The surface that the binder covered on choline/ethanolamine kinase from Onchocercidae was mostly helical, a stretch of aromatic and aliphatic side chains with charged and polar residues among them. The binder was a 72-residue minibinder of three helices. All structures and binding outcomes described here were computed rather than measured.

The target sequence, possibly a single domain of the enzyme, was: NILLPRSSSGNIITPSITQRDSPSATNASRLVIIDFEYASYNHRGFDFANHFVEYSINYDVDKAPFYEIDEYQFPSDELQYDFFVSYLNELEPFSSMAELLLQETRPFIPVSHFFWGVWGLLQVEVSPVDFGFAEYGRDRLGLYYKNKHLLQQLLEDSN

The starting binder was: DIREALEDLEDDLEEELSDADPPFKPFLQFMLKQIRKVFDFLDENGDDTDEDDTEEFIEDIASDFKDFFSSN

In silico complex, binder last:
């Protein structure tokens, strides 16, 4: 029942491109390991944003580029709120703390897209995995541009 | 190919920086710094880069993001 950036829950999801393109690897095990390493170095809002963005990305695709992004699968505010209520183990219908976590997470949505977009572009040069890294990187950076208006909340809070 | 994509991103960020409202400028400057670190990494490692070196570099970038957003 622990959803913090530790691996005890095993449910924080990030792009697991290496696992999906590896014929001998188990997707769940590799996804958890990668997510745990990055979570230990990241702000919790970044981890939550990664989790929600993964709702919109299907890596179980047998045809190049071996992923699909469906922006309509990105969780609604209601679903994000429900996630945070469960994370906080609260039963209140309009918890002020769940709302604060929702707002804290919003600016990290474009940060997530930027980070993993750049990551994808880096994989083009170095990864032996048959995966559309260039397409993936470009798509994630496109989503950065679509969502960058959300950064205003973070910058306003920094002062 | 990847270099071209990164050059396009750098150009877009530089254009956004020139037009940016002051609150966005530190973030855009940080993003440009990260892109330039990627160029340096690619130039230094060339064709001999392996997964361990790339993973270590990506962790360094993630640490920079943590530091930048933690000051807020």
């Amino acid at each position: 029942n622990i959803l913090l950036p530790r691996s005890s829950s095993g449910n924080i999801i990030t792009p697991s491109i290496t696992q999906r393109d590896s014929p001998s690897a188990t997707n769940a095990s590799r996804l958890v390991i990668i997510d745990f390493e990055y979570a230990s170095y990241n702000h919790r809002g970044f981890d939550f944003a990664n989790h929600f963005v993964e709702y919109s990305i299907n890596y179980d695709v047998d045809k190049a580029p071996f992923y699909e992004i469906d922006e309509y699968q990105f969780p609604s505010d209601e679903l994000q709120y429900d996630f945070f209520v469960s994370y906080l183990n609260e039963l209140e219908p309009f918890s002020s703390m769940a709302e604060l976590l929702l707002q804290e997470t919003r600016p990290f949505i474009p940060v997530s897209h930027f980070f993993w977009g750049v990551w994808g572009l880096l994989q083009v040069e170095v990864s032996p995995v048959d995966f559309g890294f260039a397409e993936y990187g470009r798509d994630r950076l496109g989503l950065y541009y679509k969502n960058k208006h959300l950064l205003q909340q973070l910058l306003e809070d920094s002062n | 190919d990847i270099r071209e994509a990164l050059e396009d991103l750098e150009d877009d960020l530089e254009e956004e920086l020139s037009d940016a409202d002051p609150p966005f400028k530190p973030f855009l400057q940080f993003m440009l710094k990260q892109i330039r670190k990627v160029f340096d990494f690619l130039d230094e490692n060339g064709d001999d880069t392996d997964e361990d070196d790339t993973e270590e570099f990506i962790e360094d970038i993630a640490s920079d993001f943590k530091d930048f957003f933690s000051s807020n």

In the starting model, binder helix 1 laid Ile2, Ala5 and Leu6 against target Leu121, while binder Glu16 formed a salt bridge with target Lys148. Helix 2 brought Phe24 and Phe27 to target Leu151, and Met31 and Ile35 to target Phe114. Helix 3 ran from target Val126 across Leu122, Trp119 and Phe115 to Phe108. Each variant was built on the running best, initially this design.

The first variant carried Ala62→Asn and Phe65→Tyr on the binder, and predicted binding went down against the running best. Both positions lay in helix 3, where Ala62 had rested on target Phe115 and Phe65 on target Val111, Phe114 and Phe115. The variant could not be placed reliably on the target. Both mutations brought polar groups to a nonpolar patch, a plausible cost, but their effects could not be separated.

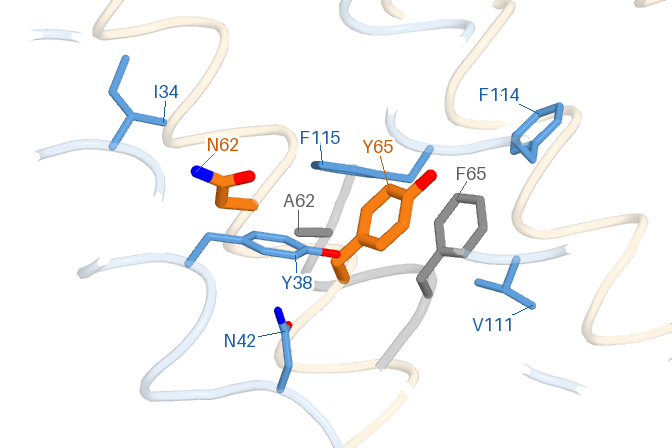
Binder Ala62→Asn and Phe65→Tyr, with old side chains in gray, new ones in orange and target residues, including Val111, Phe114 and Phe115, in blue. The close-ups each come from a single predicted structure, whose polar contacts are dashed; the text counts only contacts that most of the models share.

With Ala62→Lys, predicted affinity for the target was roughly maintained. The lysine kept the contact with target Phe115 and also reached target Ile13. Elsewhere, binder Lys66 gained a backbone hydrogen bond with target His43, binder Asp12 lost its hydrogen bond to target Tyr145, and packing around target Leu122 shifted. Gains and losses may have cancelled, and the mutation was not kept.

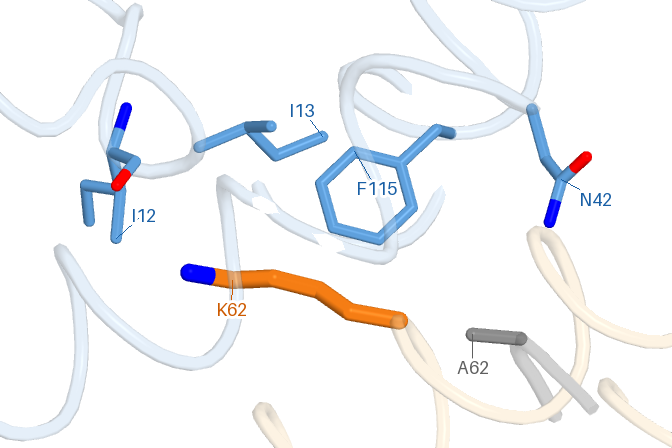
Binder Ala62→Lys beside target Ile12, Ile13, Asn42 and Phe115.

Relative to the running best, Ser70→Ala strengthened the modelled association with the target. Neither residue made steady contact from this site near the end of helix 3. Binder Leu9 and Phe27, however, gained packing against target Tyr144 and Leu154, respectively, and binder Asp12 exchanged its hydrogen bond to target Tyr145 for a salt bridge with target Lys148. Alanine favors helices more than serine does, so the benefit may have been indirect. The mutation was carried forward.

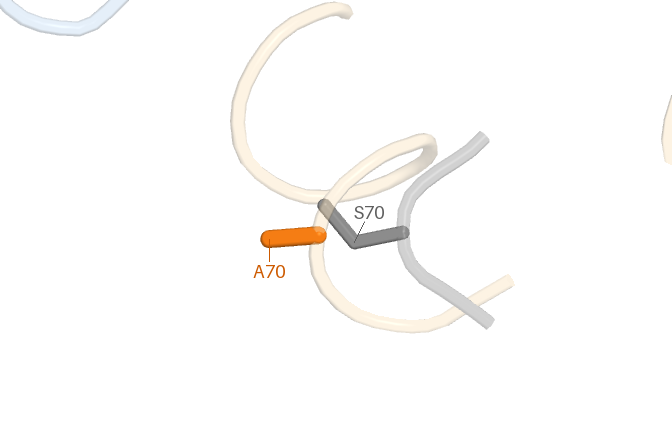
Binder Ser70→Ala, with no target residue close enough to be drawn.

Ala62→Lys, now added to the design containing Ala70, was predicted to impair binding. Binder Ala62 had been nestled against target Tyr38 and Phe115, and the lysine variant gave no dependable arrangement of the complex. A mutation tolerated earlier was thus unfavorable in a nearly identical background, suggesting that a long, charged side chain was at best a marginal fit here. Ala62 stayed.

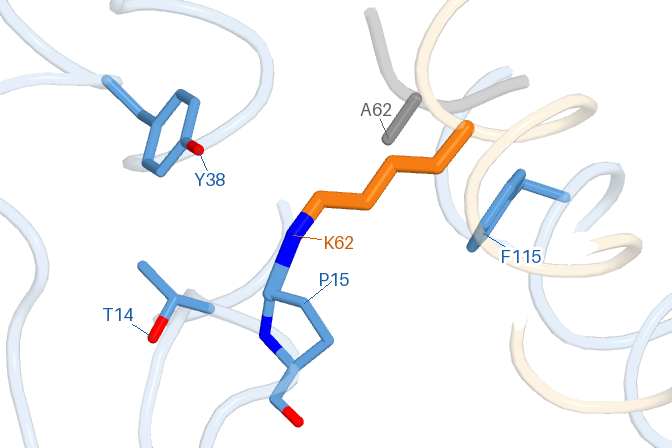
Binder Ala62→Lys beside target Thr14, Pro15, Tyr38 and Phe115.

Phe69→Trp on the binder left computed binding about level with the running best. From helix 3, phenylalanine had touched target Phe108, Val111 and Leu154. Tryptophan retained Phe108 but otherwise lay against target Asn42 and His43, and the backbones of binder Lys66 and target Tyr41 formed a hydrogen bond. The larger ring apparently traded one set of neighbors for a comparable one, and it was not adopted.

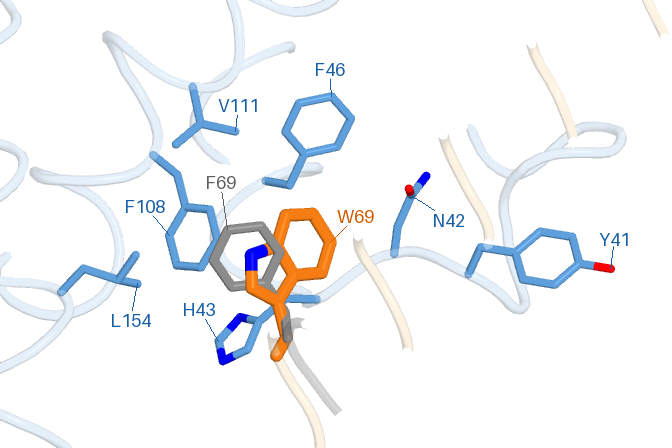
Binder Phe69→Trp among target residues including Asn42, His43, Phe108, Val111 and Leu154.

Next came Leu6→Val, and predicted affinity worsened sharply. Leu6 in helix 1 had leaned on target Leu121, whereas the valine variant had no trustworthy placement. Valine is shorter and branches close to the backbone, which suits a helix less well. Lost reach or a less stable helix could therefore explain the result, even though the position stayed hydrophobic. Leucine was retained.

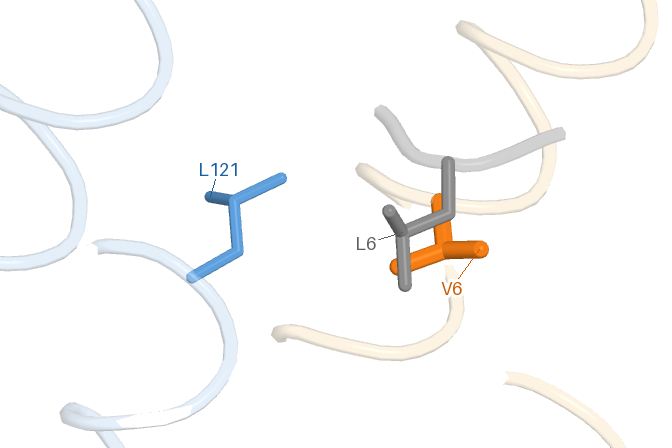
Binder Leu6→Val beside target Leu121.

Relative to the running best, Asp1→Gln did not appreciably alter the modelled association. At the binder's amino terminus, both residues only grazed target Arg138. Removing a negative charge near an arginine can be costly, but so loose a pairing probably contributed little. The running best was unchanged.

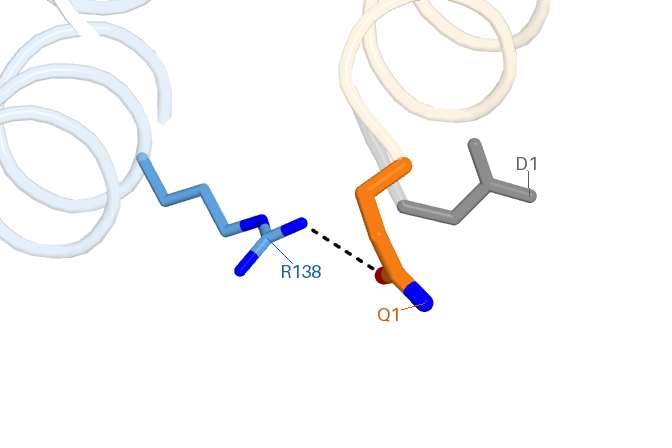
Binder Asp1→Gln beside target Arg138.

Glu55→Met probably impaired binding, according to the prediction, and was discarded. Glu55 in helix 3 had held no persistent contact with the target, and the variant's position on the target was uncertain. The mutation replaced a charged side chain with a nonpolar one, but the contacts did not explain the decline.

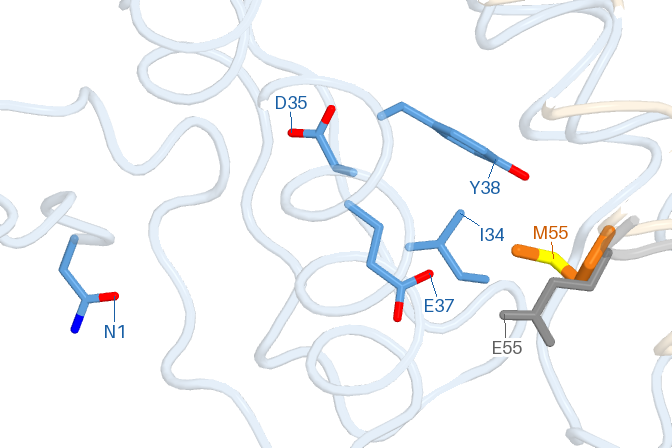
Binder Glu55→Met near target residues including Ile34, Asp35, Glu37 and Tyr38.

With Glu51→Asn and Ala62→Ser on the binder, predicted binding fell far below that of the running best. In helix 3, Glu51 had lain against target Pro128, and Ala62 against target Tyr38 and Phe115. No reliable complex emerged for the variant. A hydroxyl between aromatic rings may have been unfavorable, and both new residues are poorer helix formers than those they replaced. Neither could be blamed alone, and neither was kept.

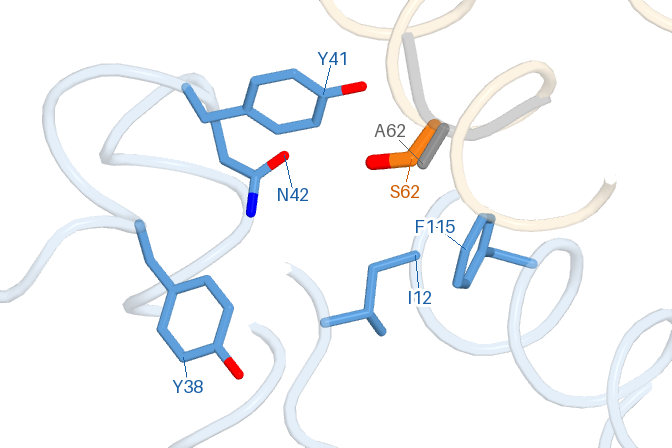
Binder Ala62→Ser among target residues including Tyr38, Tyr41 and Phe115.

The next variant combined Phe57→Trp with Phe65→Asn, and computed affinity worsened greatly. Binder Phe57 had covered target Leu122, while Phe65 had spanned target Val111, Phe114 and Phe115. The new contacts could not be established with confidence. Asparagine removed a broad nonpolar surface from helix 3, and tryptophan may have crowded its site; either or both could have been responsible. The pair was dropped.

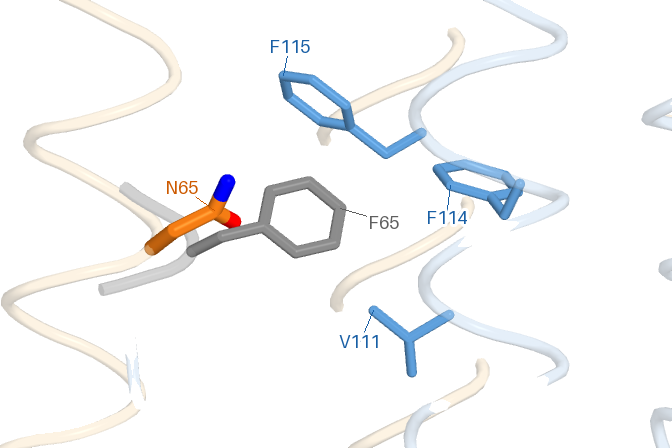
Binder Phe65→Asn, with the variant laid onto the earlier design's pose, beside target Val111, Phe114 and Phe115.

Relative to the running best, Phe69→Tyr severely weakened the predicted association. The original ring had sat among target Phe108, Val111 and Leu154, and the variant found no convincing binding position. Because tryptophan had been tolerated, size alone was an unlikely cause. More plausibly, the hydroxyl at the ring's tip would have entered nonpolar surroundings without a hydrogen-bonding partner. Binder Phe69 remained.

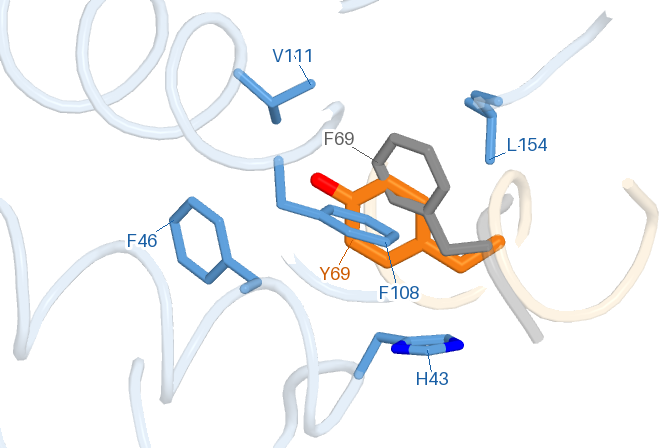
Binder Phe69→Tyr among target His43, Phe46, Phe108, Val111 and Leu154.

Phe65→Leu was expected to impair binding, and it too was set aside. The binder's phenylalanine had bridged target Val111, Phe114 and Phe115, but with leucine the model was too uncertain to assign contacts. Unlike the earlier pairs, this variant isolated position 65. It suggested that hydrophobicity was insufficient, and that the patch preferred the breadth and flatness of a phenyl ring.

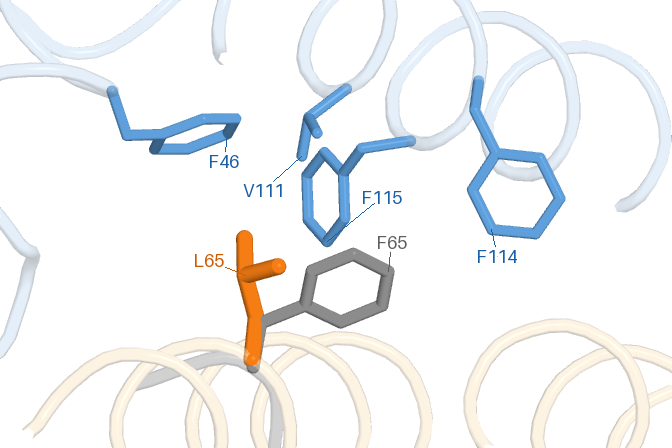
Binder Phe65→Leu beside target Phe46, Val111, Phe114 and Phe115.

Glu55→Asn and Ile58→Met on the binder raised predicted binding above the running best. In helix 3, Asn55 settled against target Ile34, where glutamate had lacked a steady partner. Ile58 had contacted target Trp119, and Met58 extended this to target Phe115 and Leu122. Flexible, unbranched methionine may have fitted that hydrophobic surface better, while asparagine offered a compact polar group unlike the methionine tried at 55. The gain belonged to the pair, and both were carried forward.

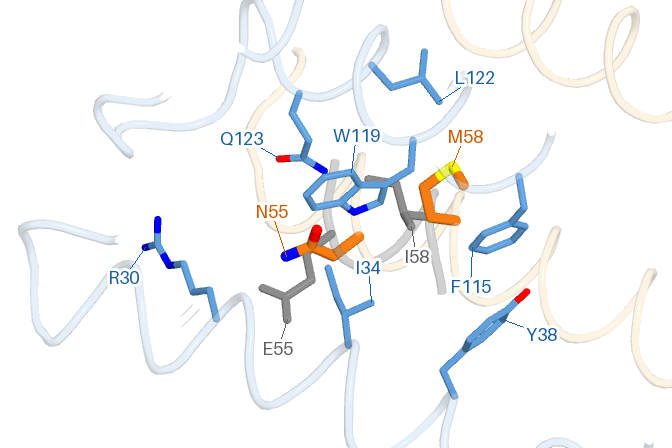
Binder Glu55→Asn and Ile58→Met with target residues including Ile34, Phe115, Trp119 and Leu122.

With Glu51→Gln, modelled affinity for the target improved. At the start of helix 3, glutamate had only brushed target Gln123, Val126, Ser127 and Pro128, whereas glutamine formed a hydrogen bond to Gln123. Its neutral amide preserves glutamate's reach and can both donate and accept hydrogen bonds, which probably suited this site. The shorter asparagine had been tried only alongside another mutation, preventing a clean comparison. Gln51 joined the running best.

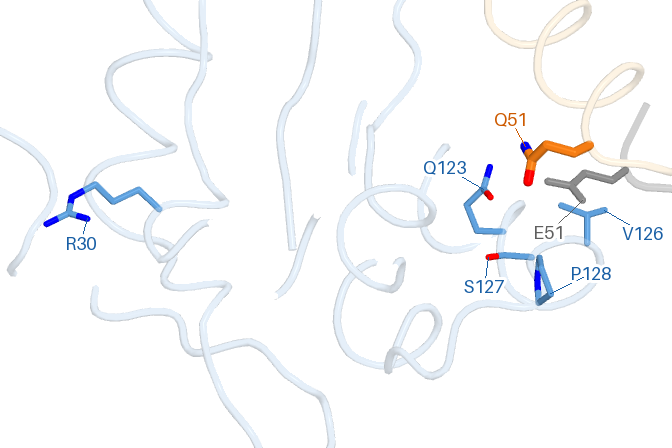
Binder Glu51→Gln near target Arg30, Gln123, Val126, Ser127 and Pro128.

Relative to the running best, Glu59→Ala with Lys66→Leu weakened the computed association. In helix 3, Glu59 had lacked steady contact, and Ala59 scarcely reached target Tyr38. Leu66 kept lysine's packing against target Tyr41 and added target His43. Elsewhere, binder Gln34 met target Phe114, while binder Phe27 lost target Leu154. These contacts did not readily explain the decline, and both charged residues were retained.

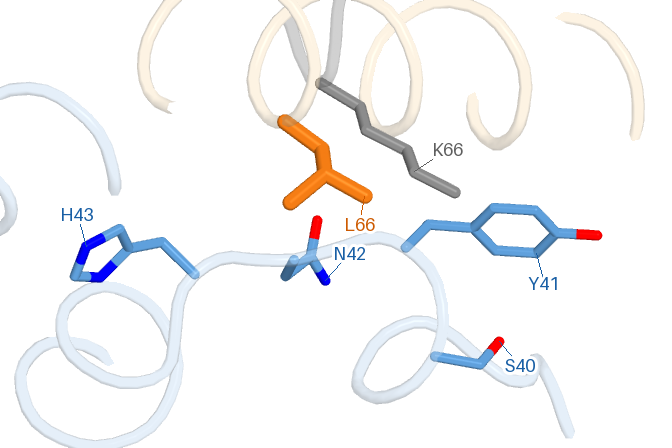
Binder Lys66→Leu beside target Ser40, Tyr41, Asn42 and His43.

Asp21→Ser was predicted to improve binding. In the loop between helices 1 and 2, aspartate had made no lasting contact, whereas serine formed a hydrogen bond to target Glu156. Replacing a carboxylate with a hydroxyl plausibly turned repulsion into attraction. Binder Pro23 also gained target Glu156 and Asn159, and binder Phe27 gained target Leu155, although binder Asp12 lost its salt bridge and Leu9 and Phe24 lost some packing. Ser21 was carried forward.

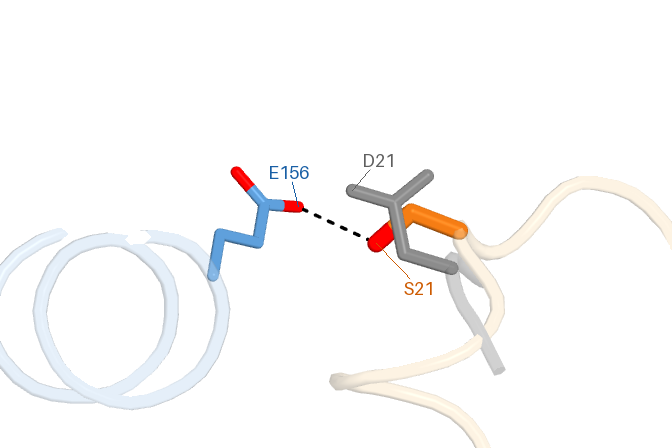
Binder Asp21→Ser beside target Glu156.

Phe27→Leu on the binder lowered predicted binding against the running best. From helix 2, phenylalanine had reached target Tyr144, Leu151 and Leu155, of which leucine kept only Leu151. The hydrogen bond from binder Ser21 to target Glu156 was among the other losses, though the contacts lost in the preceding step returned. The smaller side chain probably covered this patch less completely, and Phe27 stayed.

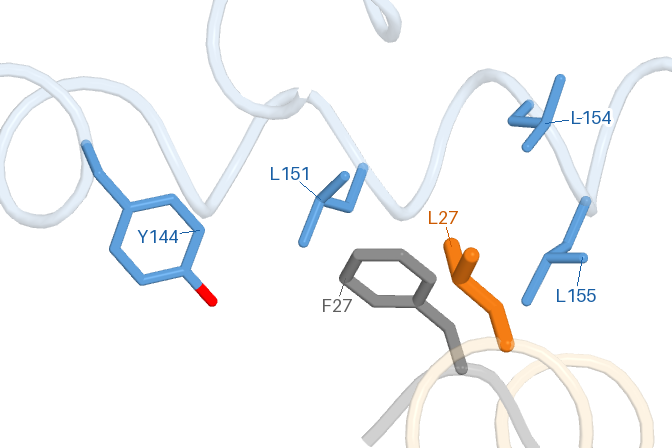
Binder Phe27→Leu among target Tyr144, Leu151, Leu154 and Leu155.

When Met31→Leu and Asp50→Ser were introduced together, predicted affinity improved. Leu31 in helix 2 met target Phe114 and Tyr144 just as methionine had, and loop residue 50 still only skimmed target Val126. Elsewhere, binder Ile2, Leu13 and Phe24 gained packing against target Glu125, Phe114 and Leu151, respectively, while binder Asp1, Asp12 and Phe27 lost contacts. The helices may have settled differently, but the contacts singled out neither mutation. Both were kept.

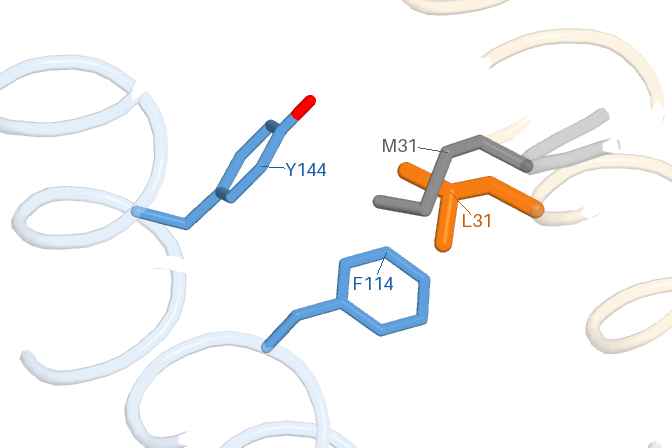
Binder Met31→Leu beside target Phe114 and Tyr144.

This variant was the best design overall, with predicted binding far better than that of the start. It carried Asp21→Ser, Met31→Leu, Asp50→Ser, Glu51→Gln, Glu55→Asn, Ile58→Met and Ser70→Ala.

Its sequence was: DIREALEDLEDDLEEELSDASPPFKPFLQFLLKQIRKVFDFLDENGDDTSQDDTNEFMEDIASDFKDFFASN

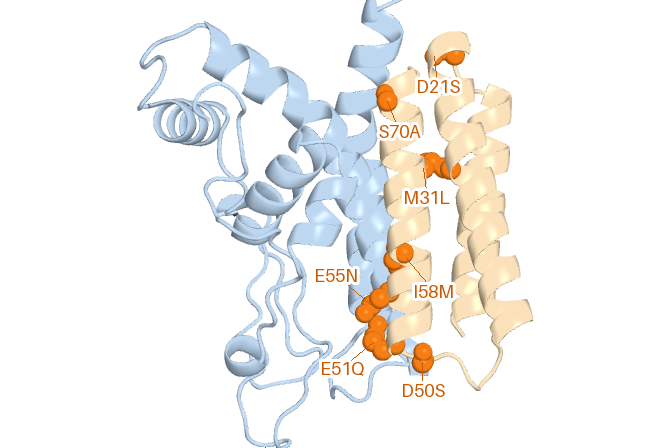
The whole final complex, with the target in pale blue, the binder in pale orange and side chains that differ from the start as orange spheres.

Taken together, the predictions favored a closely fitted hydrophobic face. On the binder, this meant leucine at 6 against target Leu121, phenylalanine at 27 against target Tyr144 and Leu151, and phenylalanine at 65 across target Val111, Phe114 and Phe115. Position 69, beside target Phe108, accepted phenylalanine or tryptophan, and nothing tried at 62 surpassed alanine. Binder Met58 and Leu31 also suited this face, although each was favored only as part of a pair.

Around that face, the predictions favored neutral hydrogen-bonding side chains, with binder Ser21 meeting target Glu156 and binder Gln51 meeting target Gln123, along with helix-forming alanine at 70. They argued against smaller side chains at binder positions 6, 27 and 65, tyrosine at 69 and methionine at 55. Less directly, because the evidence came largely from paired mutations, they also disfavored polar groups at 62 and 65 and the joint replacement of Glu59 and Lys66 with nonpolar residues.